# Changing a nanobody's loops against GarA

The starting design is a 120-residue nanobody that sits mostly against loops of the bacterial glycogen accumulation regulator GarA. Nothing here was made or tested in a lab: all structures and binding effects are predictions.

Target: MAKLKFNTDYMGPEYLLQKRDTFIGRAPDNDITIPDYRIFSTLPLSTQNAKYRTLRHVSRRHAVIQQIGEEYFIIDIGNDGQGSTRGTFVNDERISPGVKHPLKNGDRIRFGDVECLFVEE

Starting binder: QVQLQESGGGLVQAGGSLRLSCAASGSVLIGLTVGWYRQAPGKEREFVAGINFRGSTKYADSVKGRFTISRDNDTVYLQMNSLKPEDTAVYYCAAANDLRSIRSGGAAYWGQGTQVTVSS

Modelled complex:
């Protein structure tokens, strides 16, 4: 079972990757929203405002994680399929927009300025 | 800028099949909602089929059961079976962030169209 682990006050600690395509971004119709609006909306307004500069760098439809068989891939897609504005990074290396990038256990993924850990167990 | 290109149009006899493709240059279609529209001479452009970024589909009543829209990361397909002369039109693909924008005619990007002609 694969999951994304976050360590921020605007995300839950873990998100299971249970779909073939898991869309990630600021738009509310993503599978994993950044921020998680159920959590973010409970924070004090001053905290919400302080996080805005970080969160605005996550594109509305930032990336997708695809499960193909037992393997996982991440694709940087952006709002119009032309790549996210601030990039998607795997282990601090920016991935090419539109190209499948394989994920392995322990990879660090960053959506703009927001980081998580990809875990398979 | 997203540029859409249709392909797969042509001449086919009634009862036949065609498969249309819609692809983008300089971008991917994954994450976008894509729709097919058609316009016969002297008529308004009409919605045919749409597929949102999650793969959920919608169809015009006139094509349900005969047409199937599908997608992969780079391409959206329209499989057209049991074609009728009244299906003759220029077929356009359109892409946007949601299907509502496409159905209202306000889609962000449009292709140039591909001719489908169904002879009796």
């Amino acid at each position: 079972m694969a999951k994304l682990k976050f360590n921020t006050d605007y995300m839950g600690p873990e998100y299971l990757l249970q779909k073939r395509d898991t869309f990630i971004g600021r738009a509310p119709d993503n599978d994993i929203t950044i921020p998680d609006y159920r959590i973010f909306s409970t924070l004090p307004l001053s905290t919400q405002n302080a996080k805005y500069r970080t969160l605005r760098h996550v594109s509305r439809r930032h990336a997708v994680i695809q499960q193909i068989g037992e393997e996982y891939f991440i694709i940087d897609i952006g709002n119009d399929g032309q790549g996210s504005t601030r990039g998607t990074f795997v282990n601090d290396e920016r991935i090419s927009p539109g190209v499948k990038h394989p994920l392995k256990n322990g990879d660090r993924i960053r959506f703009g300025d927001v980081e998580c850990l990809f875990v398979e167990e | 800028q997203v540029q859409l290109q249709e392909s797969g149009g042509g001449l086919v006899q009634a009862g036949g099949s065609l498969r249309l493709s819609c692809a983008a240059s300089g971008s991917v279609l994954i994450g976008l909602t894509v729709g097919w529209y058609r316009q016969a001479p002297g008529k308004e452009r009409e919605f045919v089929a749409g597929i949102n970024f999650r793969g959920s589909t919608k169809y015009a009543d006139s094509v349900k059961g005969r047409f199937t829209i599908s997608r992969d990361n780079d391409t959206v397909y329209l499989q057209m079976n049991s074609l009728k002369p009244e299906d003759t039109a220029v077929y356009y693909c359109a892409a946007a962030n949601d299907l509502r924008s496409i159905r209202s005619g306000g889609a962000a990007y449009w292709g140039q169209g591909t001719q489908v002609t169904v002879s009796s």

Numbering runs sequentially along each chain. In the binder's CDR1, Val28 rests on GarA's Gly98, Ile30 on Phe23 and Val64, and Leu32 on Asp80. In CDR2, Phe53 lies against GarA's Phe23, Asp29 and Arg61, while Arg54 forms a salt bridge with Asp31. CDR3's Tyr109 also meets the target's Asp80.

## Gly31 to Pro, Arg54 to Ile

For this mutant, predicted affinity declines sharply. The binder's Gly31 had a backbone hydrogen bond to GarA's Arg61, and Arg54 paired with Asp31. Proline restricts the backbone and isoleucine has no charge, so either could be responsible, but no reliable pose emerges.

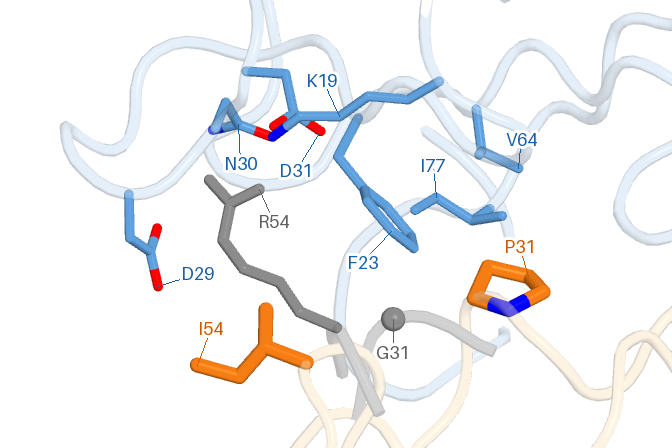
Gly31 to Pro and Arg54 to Ile near GarA's Asp29 and Asp31, with old side chains gray, new ones orange and target residues blue. The close-ups each come from a single predicted structure, whose polar contacts are dashed; the text follows the consensus of the predictions, so the two can differ.

## Leu32 to Lys, Arg54 to Val

This mutant's modelled grip is far looser than before. Lysine might seem a good partner for GarA's Asp80, where Leu32 sat, but valine cannot keep the salt bridge to the target's Asp31. With the pose uncertain, the two effects cannot be separated.

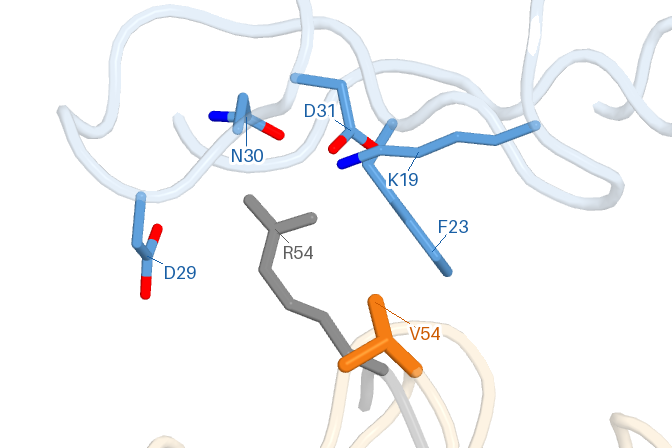
Arg54 to Val, laid onto the earlier pose near GarA's Asp29 and Asp31.

## Val28 to Asp, Ile30 to Pro

With these changes, the binder is predicted to badly underperform the running best. The original side chains covered GarA's Gly98, Phe23 and Val64. Adding charge and a backbone constraint plausibly spoils that nonpolar fit, though the model settles on no clear placement.

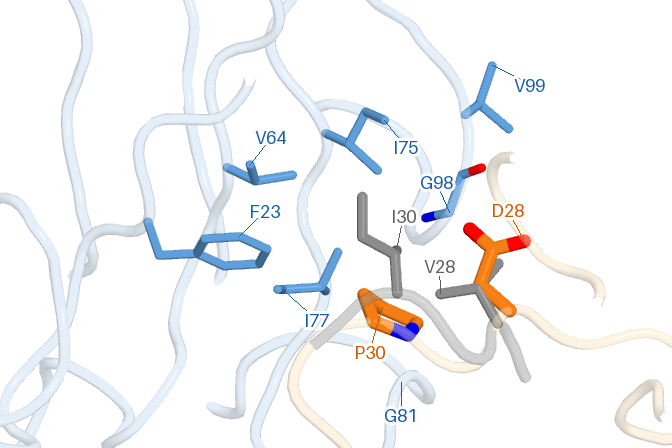
Val28 to Asp and Ile30 to Pro, laid onto the earlier pose near GarA's Phe23, Val64 and Gly98.

## Phe53 to Tyr, Arg100 to Leu

Computed affinity declines for this pair. The binder's Phe53 gains only a hydroxyl beside GarA's Phe23, Asp29 and Arg61, and its Arg100 had no lasting contact to lose. The new pose is unreliable, and the old contacts offer no clear explanation.

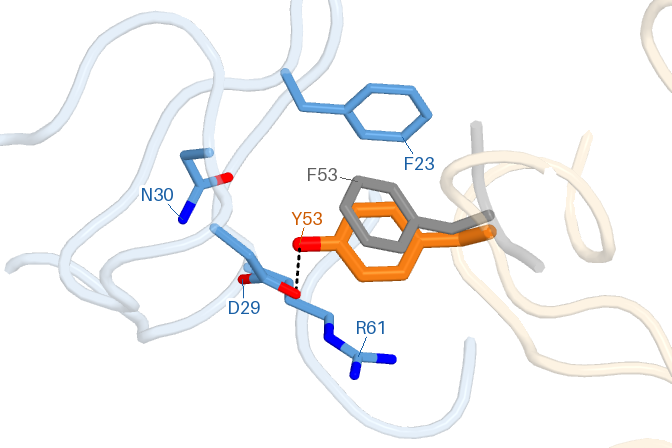
Phe53 to Tyr near GarA's Phe23, Asp29 and Arg61.

## Ile30 to Tyr, Tyr109 to Trp

The expected grip is much looser than before. Both side chains grow, one against GarA's Phe23 and Val64, the other against Asp80. Crowding is a possible cause, but there is no trustworthy pose to check.

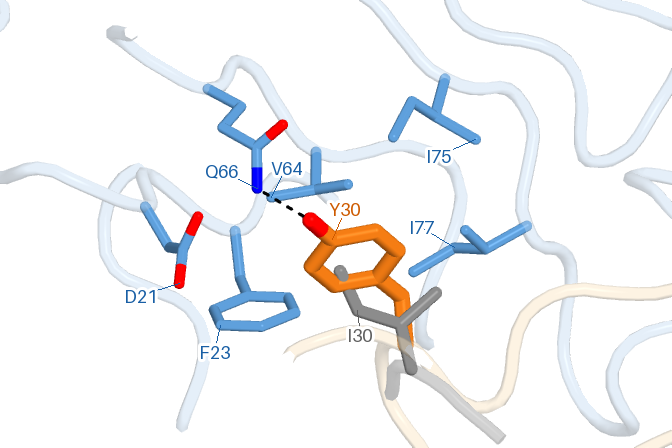
Ile30 to Tyr near GarA's Phe23 and Val64.

## Gly31 to Arg, Asn97 to Ser

This mutant is predicted to fall far short of the running best, and its placement is uncertain. The binder's Asn97 only grazed GarA's Arg61, Asn79 and Asp80. Replacing Gly31 may put bulk and like charge beside the target's Arg61, although serine could share the blame.

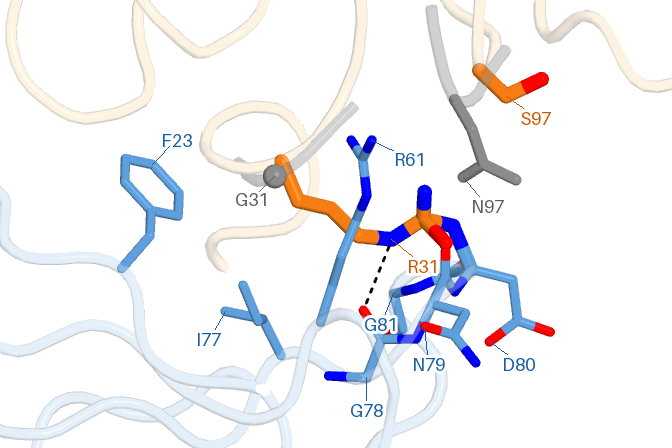
Gly31 to Arg and Asn97 to Ser near GarA's Arg61 and Asp80.

## Ser27 to Arg, Val28 to Ala

Predicted affinity drops steeply. Ser27 hardly reached GarA's Gly81, while Val28 lay against Gly98. Alanine offers less surface for packing, but no dependable pose shows what either new residue does.

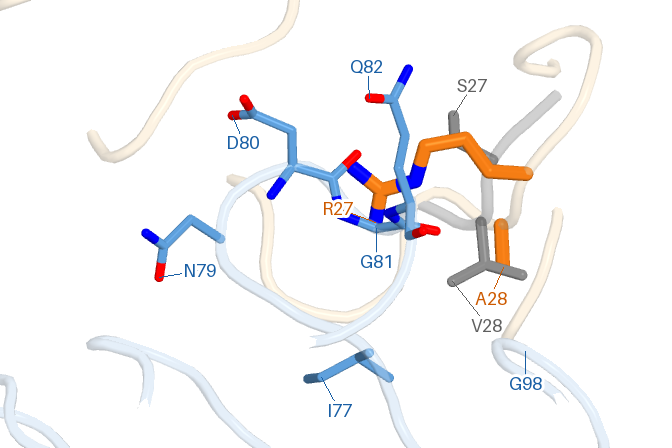
Ser27 to Arg and Val28 to Ala, laid onto the earlier pose near GarA's Gly81 and Gly98.

## Ser27 to Arg, Tyr109 to Lys

The modelled grip is about as tight as before, so the starting design stays. The binder's Arg27 now hydrogen-bonds to the backbone of GarA's Gly81 and Gln82, while Lys109 gives up tyrosine's contact with Asp80. Gain and loss may cancel. Arg27 being tolerated here also casts suspicion on Ala28 in the previous mutant.

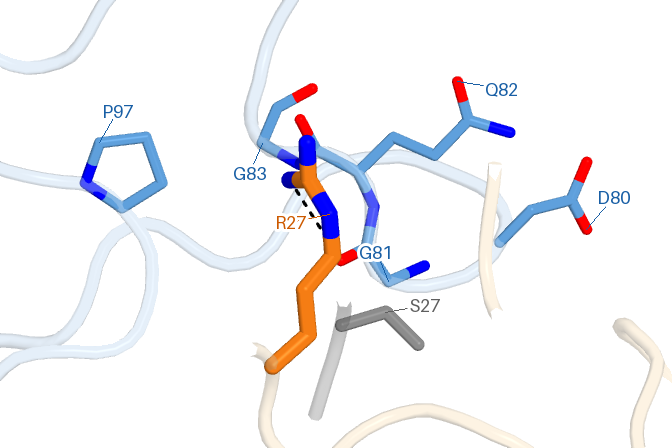
Ser27 to Arg near GarA's Gly81 and Gln82.

## Phe53 to Arg, Asp98 to Asn

With these changes, the binder is predicted to outperform the running best, and both carry forward. Arg53 keeps the packing against GarA's Phe23 and Arg61, adds a salt bridge to Asp29, and hydrogen-bonds to Asn30 and the Asp29 backbone. That seems to outweigh the like charge of Arg61.

The binder's residue 98 makes no stable contact either way, though an indirect effect remains possible. CDR1 also shifts, bringing Ser27 against GarA's Ile75, Gly98 and Lys100.

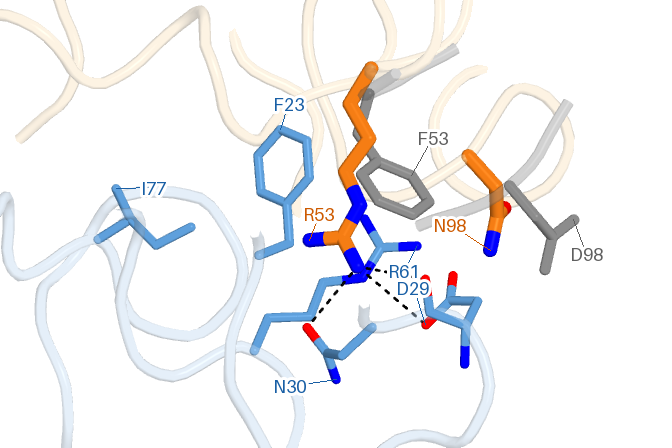
Phe53 to Arg and Asp98 to Asn, with GarA's Phe23, Asp29, Asn30 and Arg61.

## Arg54 to Phe, Asn97 to Gly

Computed affinity declines heavily. Phe54 lies against GarA's Phe23 and Asp29 but loses the Asp31 salt bridge. In the running best, the binder's Asn97 has come to hydrogen-bond with GarA's Arg61 and Asp80, and glycine keeps only a backbone bond to Arg61. Both polar losses may matter.

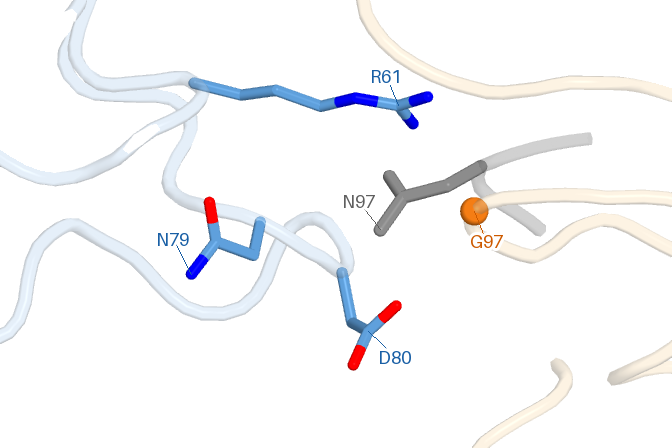
Asn97 to Gly near GarA's Arg61, Asn79 and Asp80.

## Ser101 to Arg

This mutant's predicted grip is tighter than before, making it the running best. Serine made no consistent contact, whereas the longer, positive arginine reaches GarA's Asp80. That salt bridge probably explains the gain, even though the binder's Asn97 loses some hydrogen bonding.

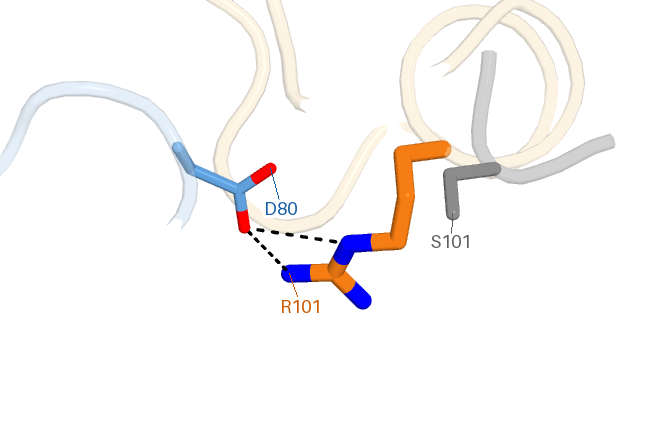
Ser101 to Arg near GarA's Asp80.

## Ser27 to Gly, Arg101 to Tyr

With this pair, the binder is expected to trail the running best by a wide margin. Tyr101 loses the bridge to GarA's Asp80. Gly27 leaves the target's Ile75, Gly98 and Lys100 and merely brushes Gly81. The binder's Val28 picks up contacts, apparently too little to compensate.

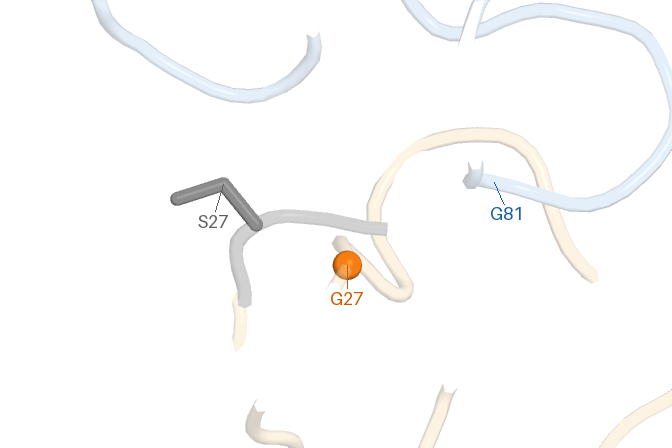
Ser27 to Gly near GarA's Gly81, with the old binder laid onto the new pose.

## Arg101 to Val

Predicted affinity falls a long way. Short, uncharged valine makes no lasting target contact, and the salt bridge to GarA's Asp80 disappears. As a lone change, this strengthens the case for arginine here.

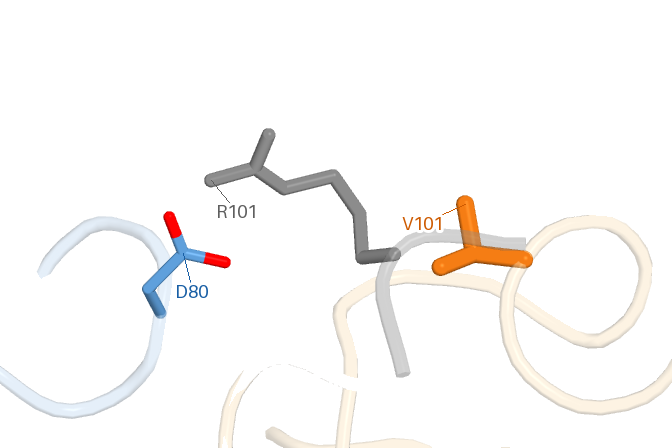
Arg101 to Val near GarA's Asp80.

## Arg53 to Tyr, Arg54 to Gly

The computed grip is far looser than before, with no convincing pose. Neither replacement can form the salt bridges that the arginines made to GarA's Asp29 and Asp31, which likely leaves CDR2 poorly anchored.

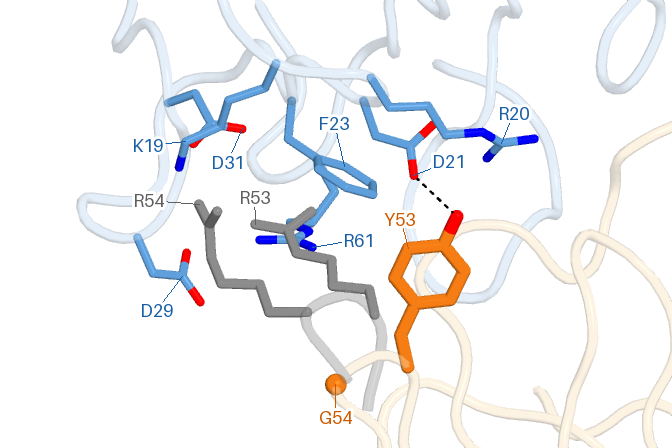
Arg53 to Tyr and Arg54 to Gly near GarA's Phe23, Asp29 and Asp31.

## Gly26 to Ser, Ser27 to Leu

With these changes, the binder is predicted to beat the running best, and both are kept. Leu27 retains the backbone hydrogen bond to GarA's Gly98 and packs against Ile75, Gly98 and Lys100. Ser26 only skims the target's Pro97 and Gly98. Leucine's larger nonpolar surface is the likelier contributor, though neither change is tried alone.

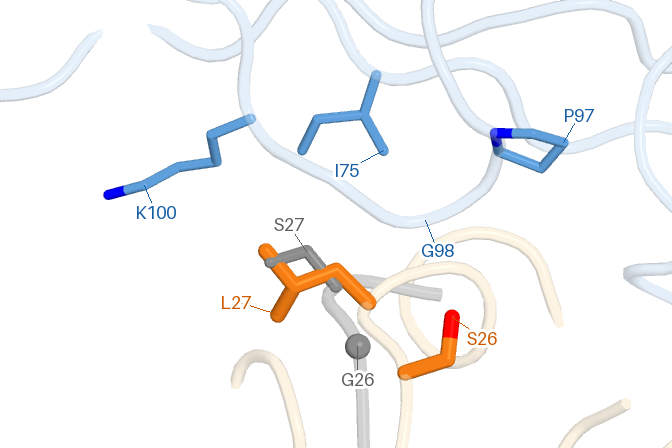
Gly26 to Ser and Ser27 to Leu near GarA's Ile75, Pro97, Gly98 and Lys100.

## What GarA wants from a binder

The best design overall carries Gly26 to Ser, Ser27 to Leu, Phe53 to Arg, Asp98 to Asn and Ser101 to Arg. It is predicted to bind far better than the start, with a confidently modelled interface.

Final binder: QVQLQESGGGLVQAGGSLRLSCAASSLVLIGLTVGWYRQAPGKEREFVAGINRRGSTKYADSVKGRFTISRDNDTVYLQMNSLKPEDTAVYYCAAANNLRRIRSGGAAYWGQGTQVTVSS

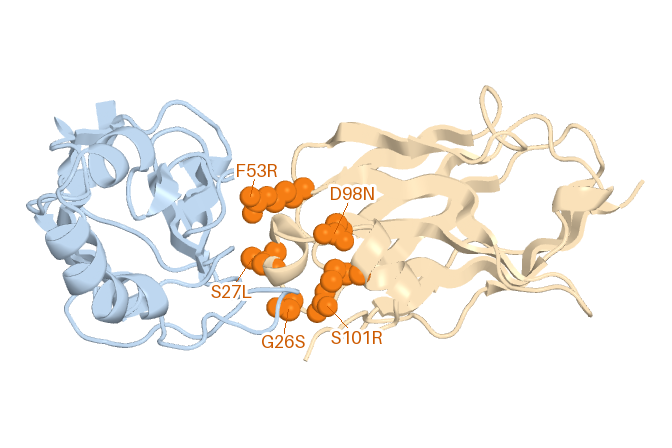
The final complex, with GarA pale blue, the binder pale orange and side chains that differ from the start as orange spheres.

The predictions favor long, positive side chains at binder positions 53, 54 and 101, facing GarA's Asp29, Asp31 and Asp80 respectively. Support is most direct for Arg101, which is changed on its own. The binder's Asn97 adds hydrogen bonds around the target's Arg61 and Asp80.

In CDR1, they favor medium-sized nonpolar residues: Leu27 against GarA's Ile75, Gly98 and Lys100, Val28 against Gly81 and Pro97, Ile30 against Phe23, and Leu32 against Asp80 and Gly81.

They argue against uncharged replacements for those arginines, proline in CDR1, and substitutions at the binder's Val28, Ile30 or Gly31. Most of these warnings come from paired changes, often with uncertain poses, so the blame for any one residue remains tentative.